Redesigning a minibinder for a bacterial Schlafen protein

The target was a bacterial Schlafen group 3-like DNA/RNA helicase domain-containing protein.

Target sequence: MGKGSERIGLVASSNAIRLKPEGIFVKGEIDPIYWFLKDKNDIRSSHYLEDVATEFDVQGLEIDWVGVCWDANFRFENGEWITYNFSGSKWQSVRDLERQKYIANSYRVLLTRGRQGVVIFVPEGDDADLTRPSSFYDGIYEFLKSCGIEEI

Starting binder: RAFSIPVGEDASEEEKEKRENMLEKLDEEGQESKIKLAAKLVLQEVFGKDLSEEEKEKKINKILDQYEELKEKVKGMSPSEILTFVKNLLLQ

All structures here were computed, so every effect on binding is a prediction rather than a measurement.

For Arg19Phe with Pro79Lys, the model expected binding to rise. In the binder's first helix, Arg19 had hydrogen-bonded to the target backbone at Leu111 and Gly114, whereas phenylalanine rested against target Val118. In the third helix, Lys79 gave up proline's contacts with target Leu97, Glu98 and Lys101. Covering a nonpolar patch with Phe19 was a plausible source of the gain, though neither replacement was tested alone. This variant became the template, the design on which further replacements were made.

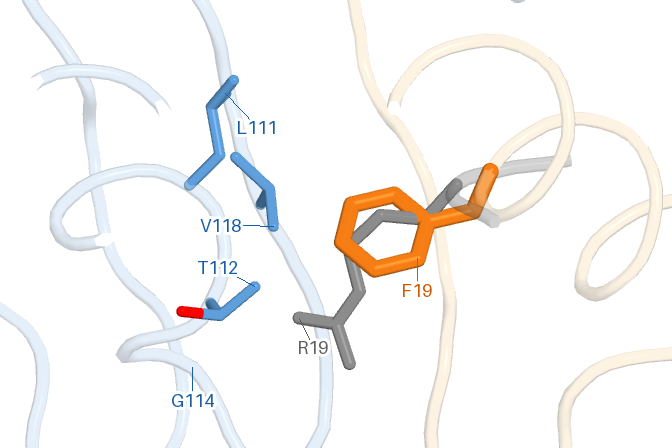
Arg19Phe beside target Leu111, Thr112, Gly114 and Val118, with the old side chain gray, the new one orange and target residues blue. Only one of the repeated predictions is pictured each time, with dashes for its possible hydrogen bonds; a bond that most other predictions lack is treated as absent in the text.

The predicted verdict on Arg1Glu, Phe3Asp and Glu9Lys was greatly reduced binding. No reliable bound arrangement emerged. In the template's opening strand, Arg1 formed a salt bridge with target Asp138, and Phe3 lay among target residues including Tyr141, Leu144 and Ile149; the loop residue Glu9 only grazed the target. Reversing a paired charge and putting a carboxylate in a greasy site could both have been costly. The template stood.

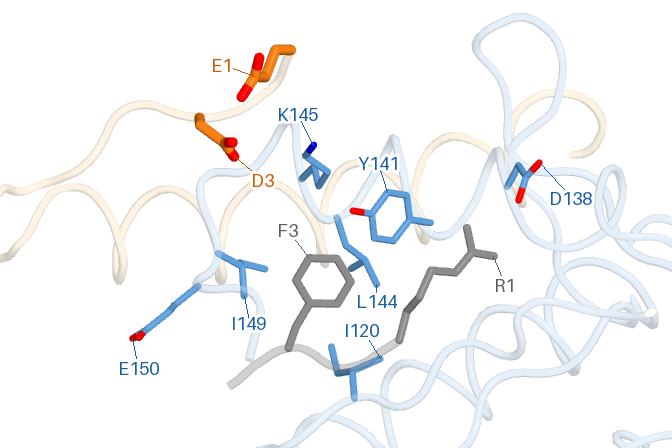
Phe3Asp and Arg1Glu laid onto the template's pose, near target Asp138, Tyr141, Leu144 and Ile149.

As a result of Lys34Leu, predicted affinity was gained. Lysine at this first-helix position had made no lasting target contact, while leucine settled against target Leu97, Gln100 and Lys101. It probably suited the site because even polar side chains offer carbon-rich stems to pack against. Leu34 entered the template.

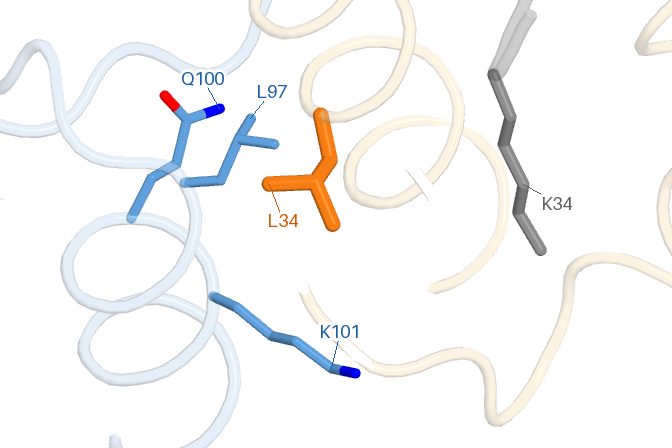
Lys34Leu near target Leu97, Gln100 and Lys101, with the old binder laid onto the new pose.

The computed consequence of Glu29Pro was much weaker binding. Glu29 had leaned on target Phe76, and proline kept no regular contact. Proline also lacks the amide hydrogen needed within a helix, so it may have distorted the first helix. It was discarded.

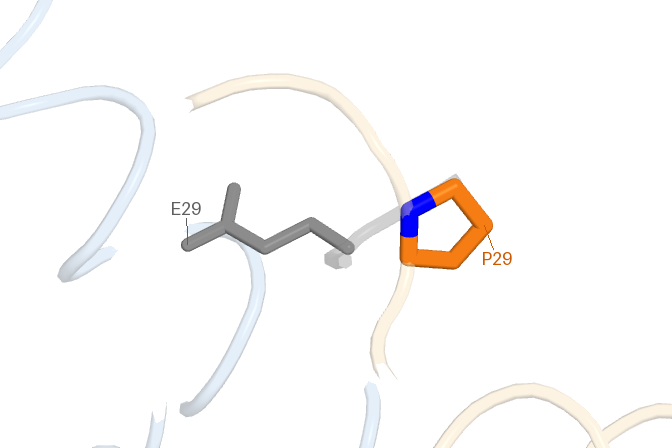
Glu29Pro, with the old binder laid onto the new pose.

For Phe3Gln with Met77Glu, the model expected binding to fall sharply. The binder could no longer be placed with confidence. Its loop residue Met77 had only brushed target Lys101, so exchanging the well-surrounded Phe3 ring for a polar amide seemed the likelier cause. Neither replacement was kept.

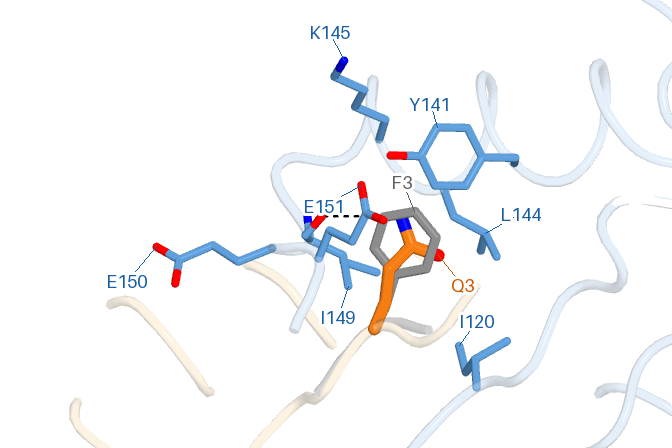
Phe3Gln among target Ile120, Tyr141, Leu144 and Ile149.

The verdict on Phe19Tyr with Lys36His was a large drop in predicted binding. Tyr19 traded packing against target Val118 for a hydrogen bond to the backbone of target Leu111. Further along the helix, His36 lost lysine's salt bridge to target Glu80, as might be expected of a shorter, mostly neutral side chain. Either loss could have mattered, and the template was unchanged.

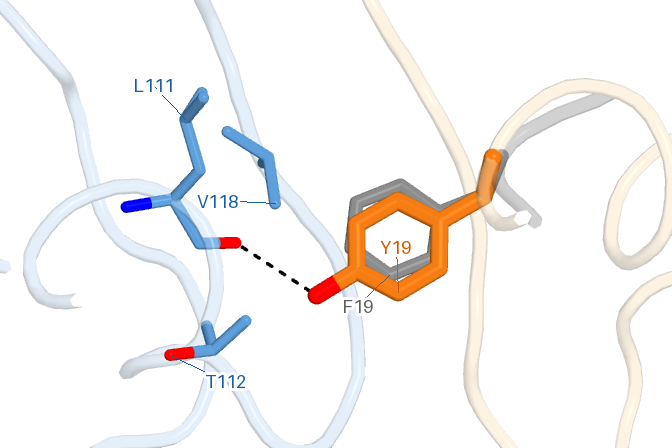
Phe19Tyr beside target Leu111, Thr112 and Val118.

As a result of Lys18Arg, much predicted affinity was lost. Both residues, in the first helix, touched target Gly148 and hydrogen-bonded to its backbone, so local contacts did not explain the result. Binder Leu23, Lys25 and Leu26 each lost a contact, perhaps because the bulkier arginine shifted the helix. Lys18 stayed.

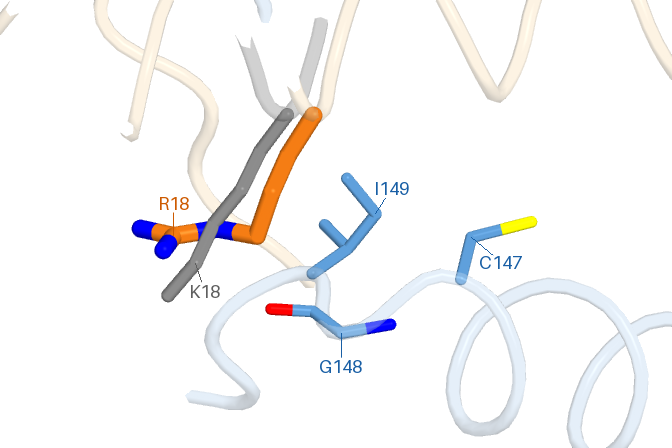
Lys18Arg near target Cys147, Gly148 and Ile149.

The modelled consequence of Phe3Leu, Leu26Val and Leu37Phe was severely weakened binding. The complex had no dependable structure. In the template, Leu26 met target Phe74, Trp81 and Phe143, and Leu37 met target Leu97 and Gln100. All three replacements were hydrophobic, suggesting that shape mattered too: smaller residues at binder positions 3 and 26 could leave gaps, and a ring at 37 could crowd. None was retained.

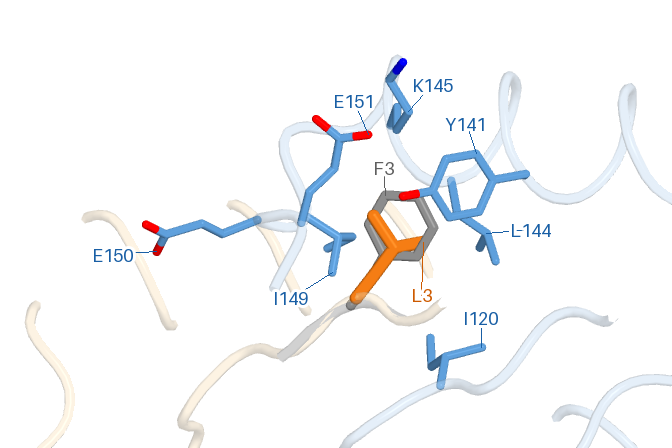
Phe3Leu among target Ile120, Tyr141, Leu144 and Ile149.

For Ile5Val, Ala38Tyr and Leu83Tyr, the model expected binding to fall steeply. Val5 preserved the strand's contacts with target Val118 and Ile149. Tyr38 still touched target Leu97, as alanine had, but Tyr83 lost leucine's contact with it. Two large rings may have been too much around one target leucine, although the smaller valine could also have contributed. The variant was set aside.

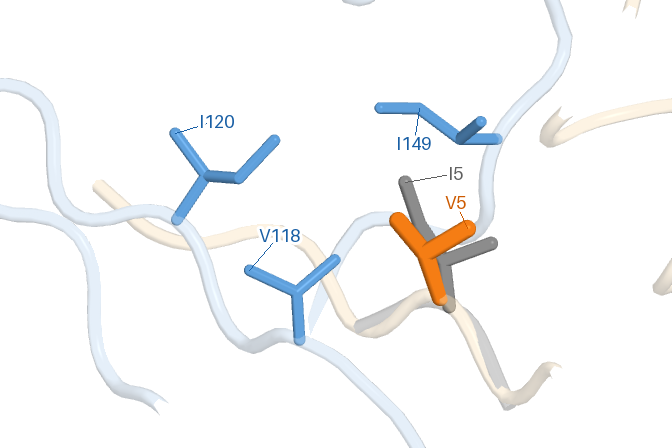
Ile5Val beside target Val118, Ile120 and Ile149.

The computed verdict on Ile82Leu was improved binding. Both isomers only skimmed target Leu97 from the third helix, so direct contact offered no explanation. Elsewhere, binder Lys25 gained packing with target Cys147 and binder Glu29 with target Phe143, while binder Leu26 left target Phe74. The helices may have settled differently. Leu82 was carried forward.

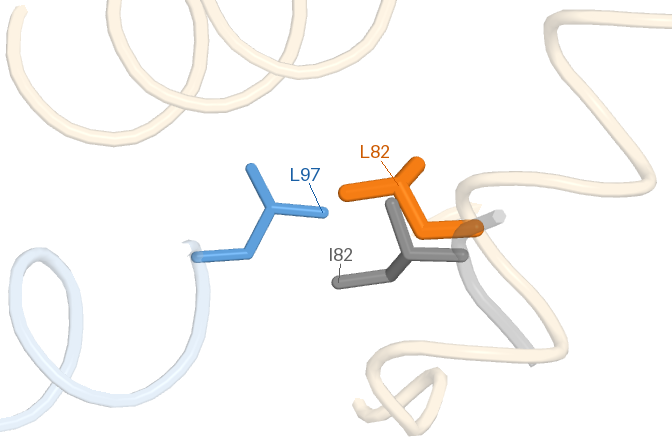
Ile82Leu near target Leu97.

As a result of Phe3Tyr and Ala38Val, a great deal of predicted affinity was lost. The binder's placement became uncertain. The added hydroxyl may not have fitted the site around Phe3, or valine, a poorer helix former, may have disturbed the spot where Ala38 met target Leu97. The template kept both original residues.

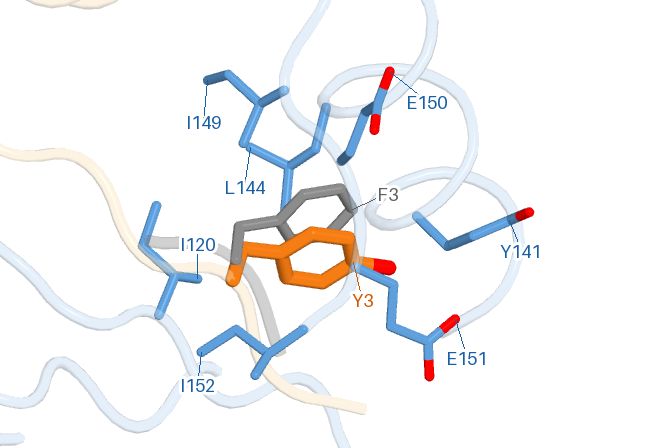
Phe3Tyr among target Ile120, Tyr141, Leu144 and Ile149.

The predicted consequence of Gly30Ser, Lys79Pro and Leu83Lys was strengthened binding. Lys79 had by now acquired a salt bridge to target Asp96 and packing against target Leu97 and Glu98. Restoring proline removed the bridge, kept the packing and added target Lys101. Lys83 touched target Leu97 as leucine had, presumably through its carbon stem. Ser30, like glycine, hardly met the target but may have steadied the first helix. The credit could not be divided, and all three joined the template.

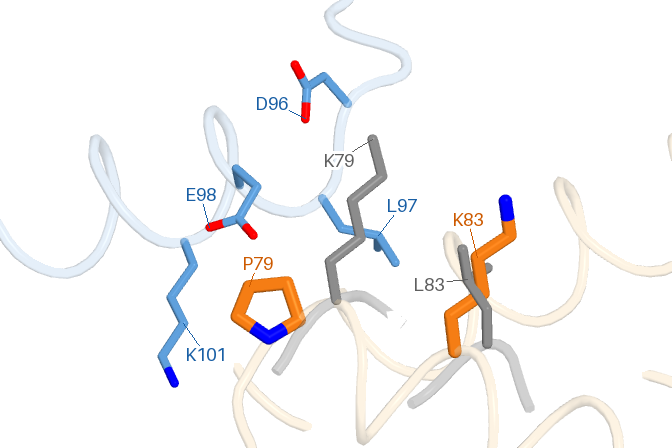
Lys79Pro and Leu83Lys near target Asp96, Leu97, Glu98 and Lys101.

For Asp27Tyr, Leu34Tyr and Met77Tyr, the model expected far weaker binding. Tyr27 lost aspartate's salt bridge to target Arg108, and Tyr77 lost a hydrogen bond from the binder backbone to target Lys101. Tyr34 held on to target Leu97 but not Gln100 or Lys101, suggesting that a flat ring fitted there less well than leucine. These replacements were dropped.

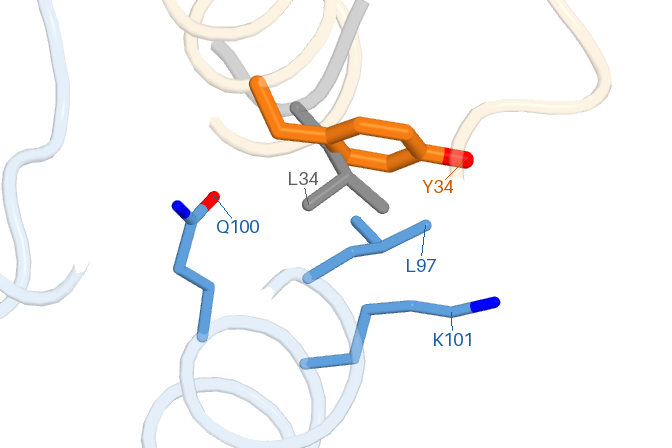
Leu34Tyr beside target Leu97, Gln100 and Lys101.

The verdict on Lys25Arg was essentially unchanged predicted binding. Arginine reproduced lysine's packing against target Phe143 and Cys147 and its hydrogen bond to target Ser146. Either long stem with a charged tip apparently served at this first-helix position. The template retained lysine.

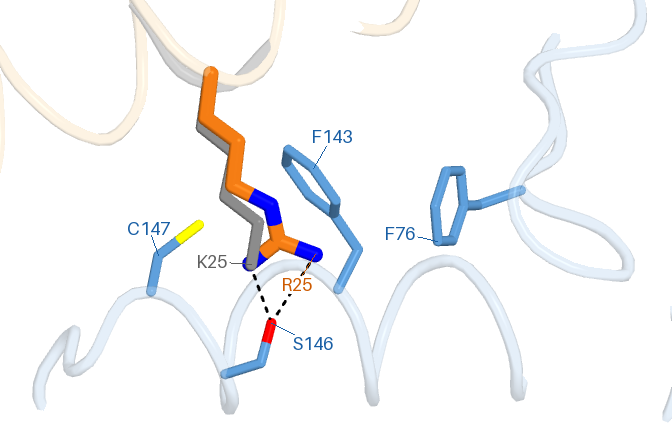
Lys25Arg near target Phe76, Phe143, Ser146 and Cys147.

As a result of Asp27Arg, predicted affinity was neither appreciably gained nor lost. The salt bridge to target Arg108 disappeared, yet Arg27 still lay against that residue despite their like charges. Either the bridge contributed little or new contacts, such as binder Leu26 with target Arg108, made up for it. Asp27 stayed.

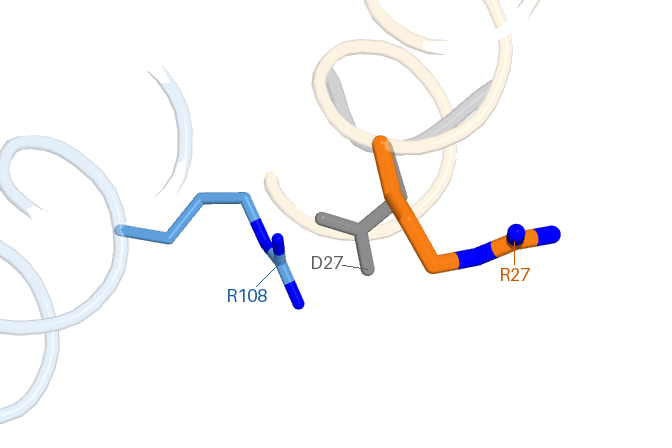
Asp27Arg beside target Arg108.

The computed consequence of Ile5Leu, Leu41Phe and Ser78Asp was weakened binding. Leu5 kept the strand's contacts and also reached target Ile120. In the first helix, however, Phe41 lost leucine's packing against target Arg95 and Leu97, and the loop residue Asp78 lost serine's glancing contact with target Lys101. The contacts pointed toward Phe41 without isolating it. The template stood.

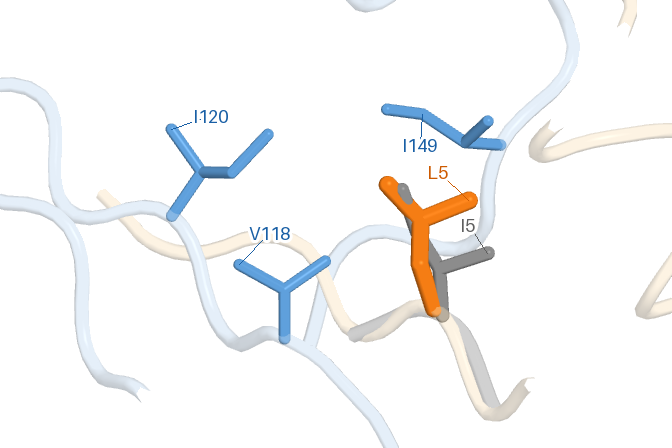
Ile5Leu beside target Val118, Ile120 and Ile149.

The best design carried Arg19Phe, Gly30Ser, Lys34Leu, Ile82Leu and Leu83Lys, with Pro79 restored. It was predicted to bind far better than the starting binder, through a confidently modelled interface.

Final binder: RAFSIPVGEDASEEEKEKFENMLEKLDEESQESLIKLAAKLVLQEVFGKDLSEEEKEKKINKILDQYEELKEKVKGMSPSELKTFVKNLLLQ

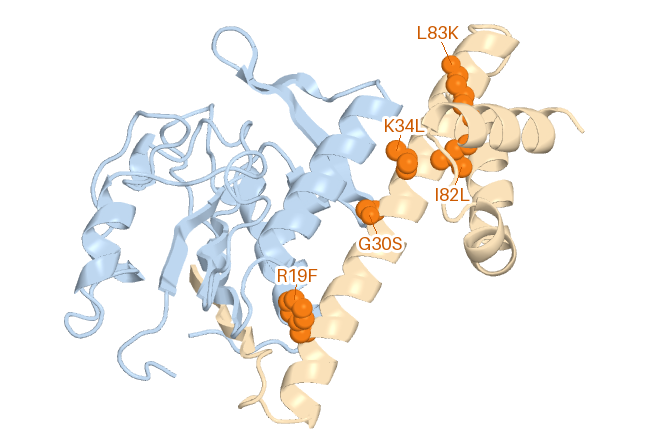
The final complex, with the target pale blue, the binder pale orange and side chains that differ from the start as orange spheres.

The predictions favored a binder whose opening strand made backbone hydrogen bonds with target Val118, Ile120 and Val122 and with target Glu150 and Ile152. On that strand, Arg1 paired with target Asp138, Ile5 supplied aliphatic packing, and Phe3 sat against target Tyr141, Leu144 and Ile149. Every variant lacking Phe3 lost a reliable pose, although each carried other replacements too.

Along the first helix, the predictions favored lysine at 18, phenylalanine at 19 against target Val118, leucine at 26 against target Trp81 and Phe143, and lysine at 36 opposite target Glu80. Positions 25 and 27 tolerated arginine. Around target Leu97, they favored compact nonpolar binder residues, most clearly Leu34, along with Leu37, Ala38, Leu41, Pro79 and the more peripheral Leu82, while lysine served at 83. They disfavored proline at binder position 29, arginine at 18 and, on the evidence of combined replacements, bulky aromatic rings around target Leu97.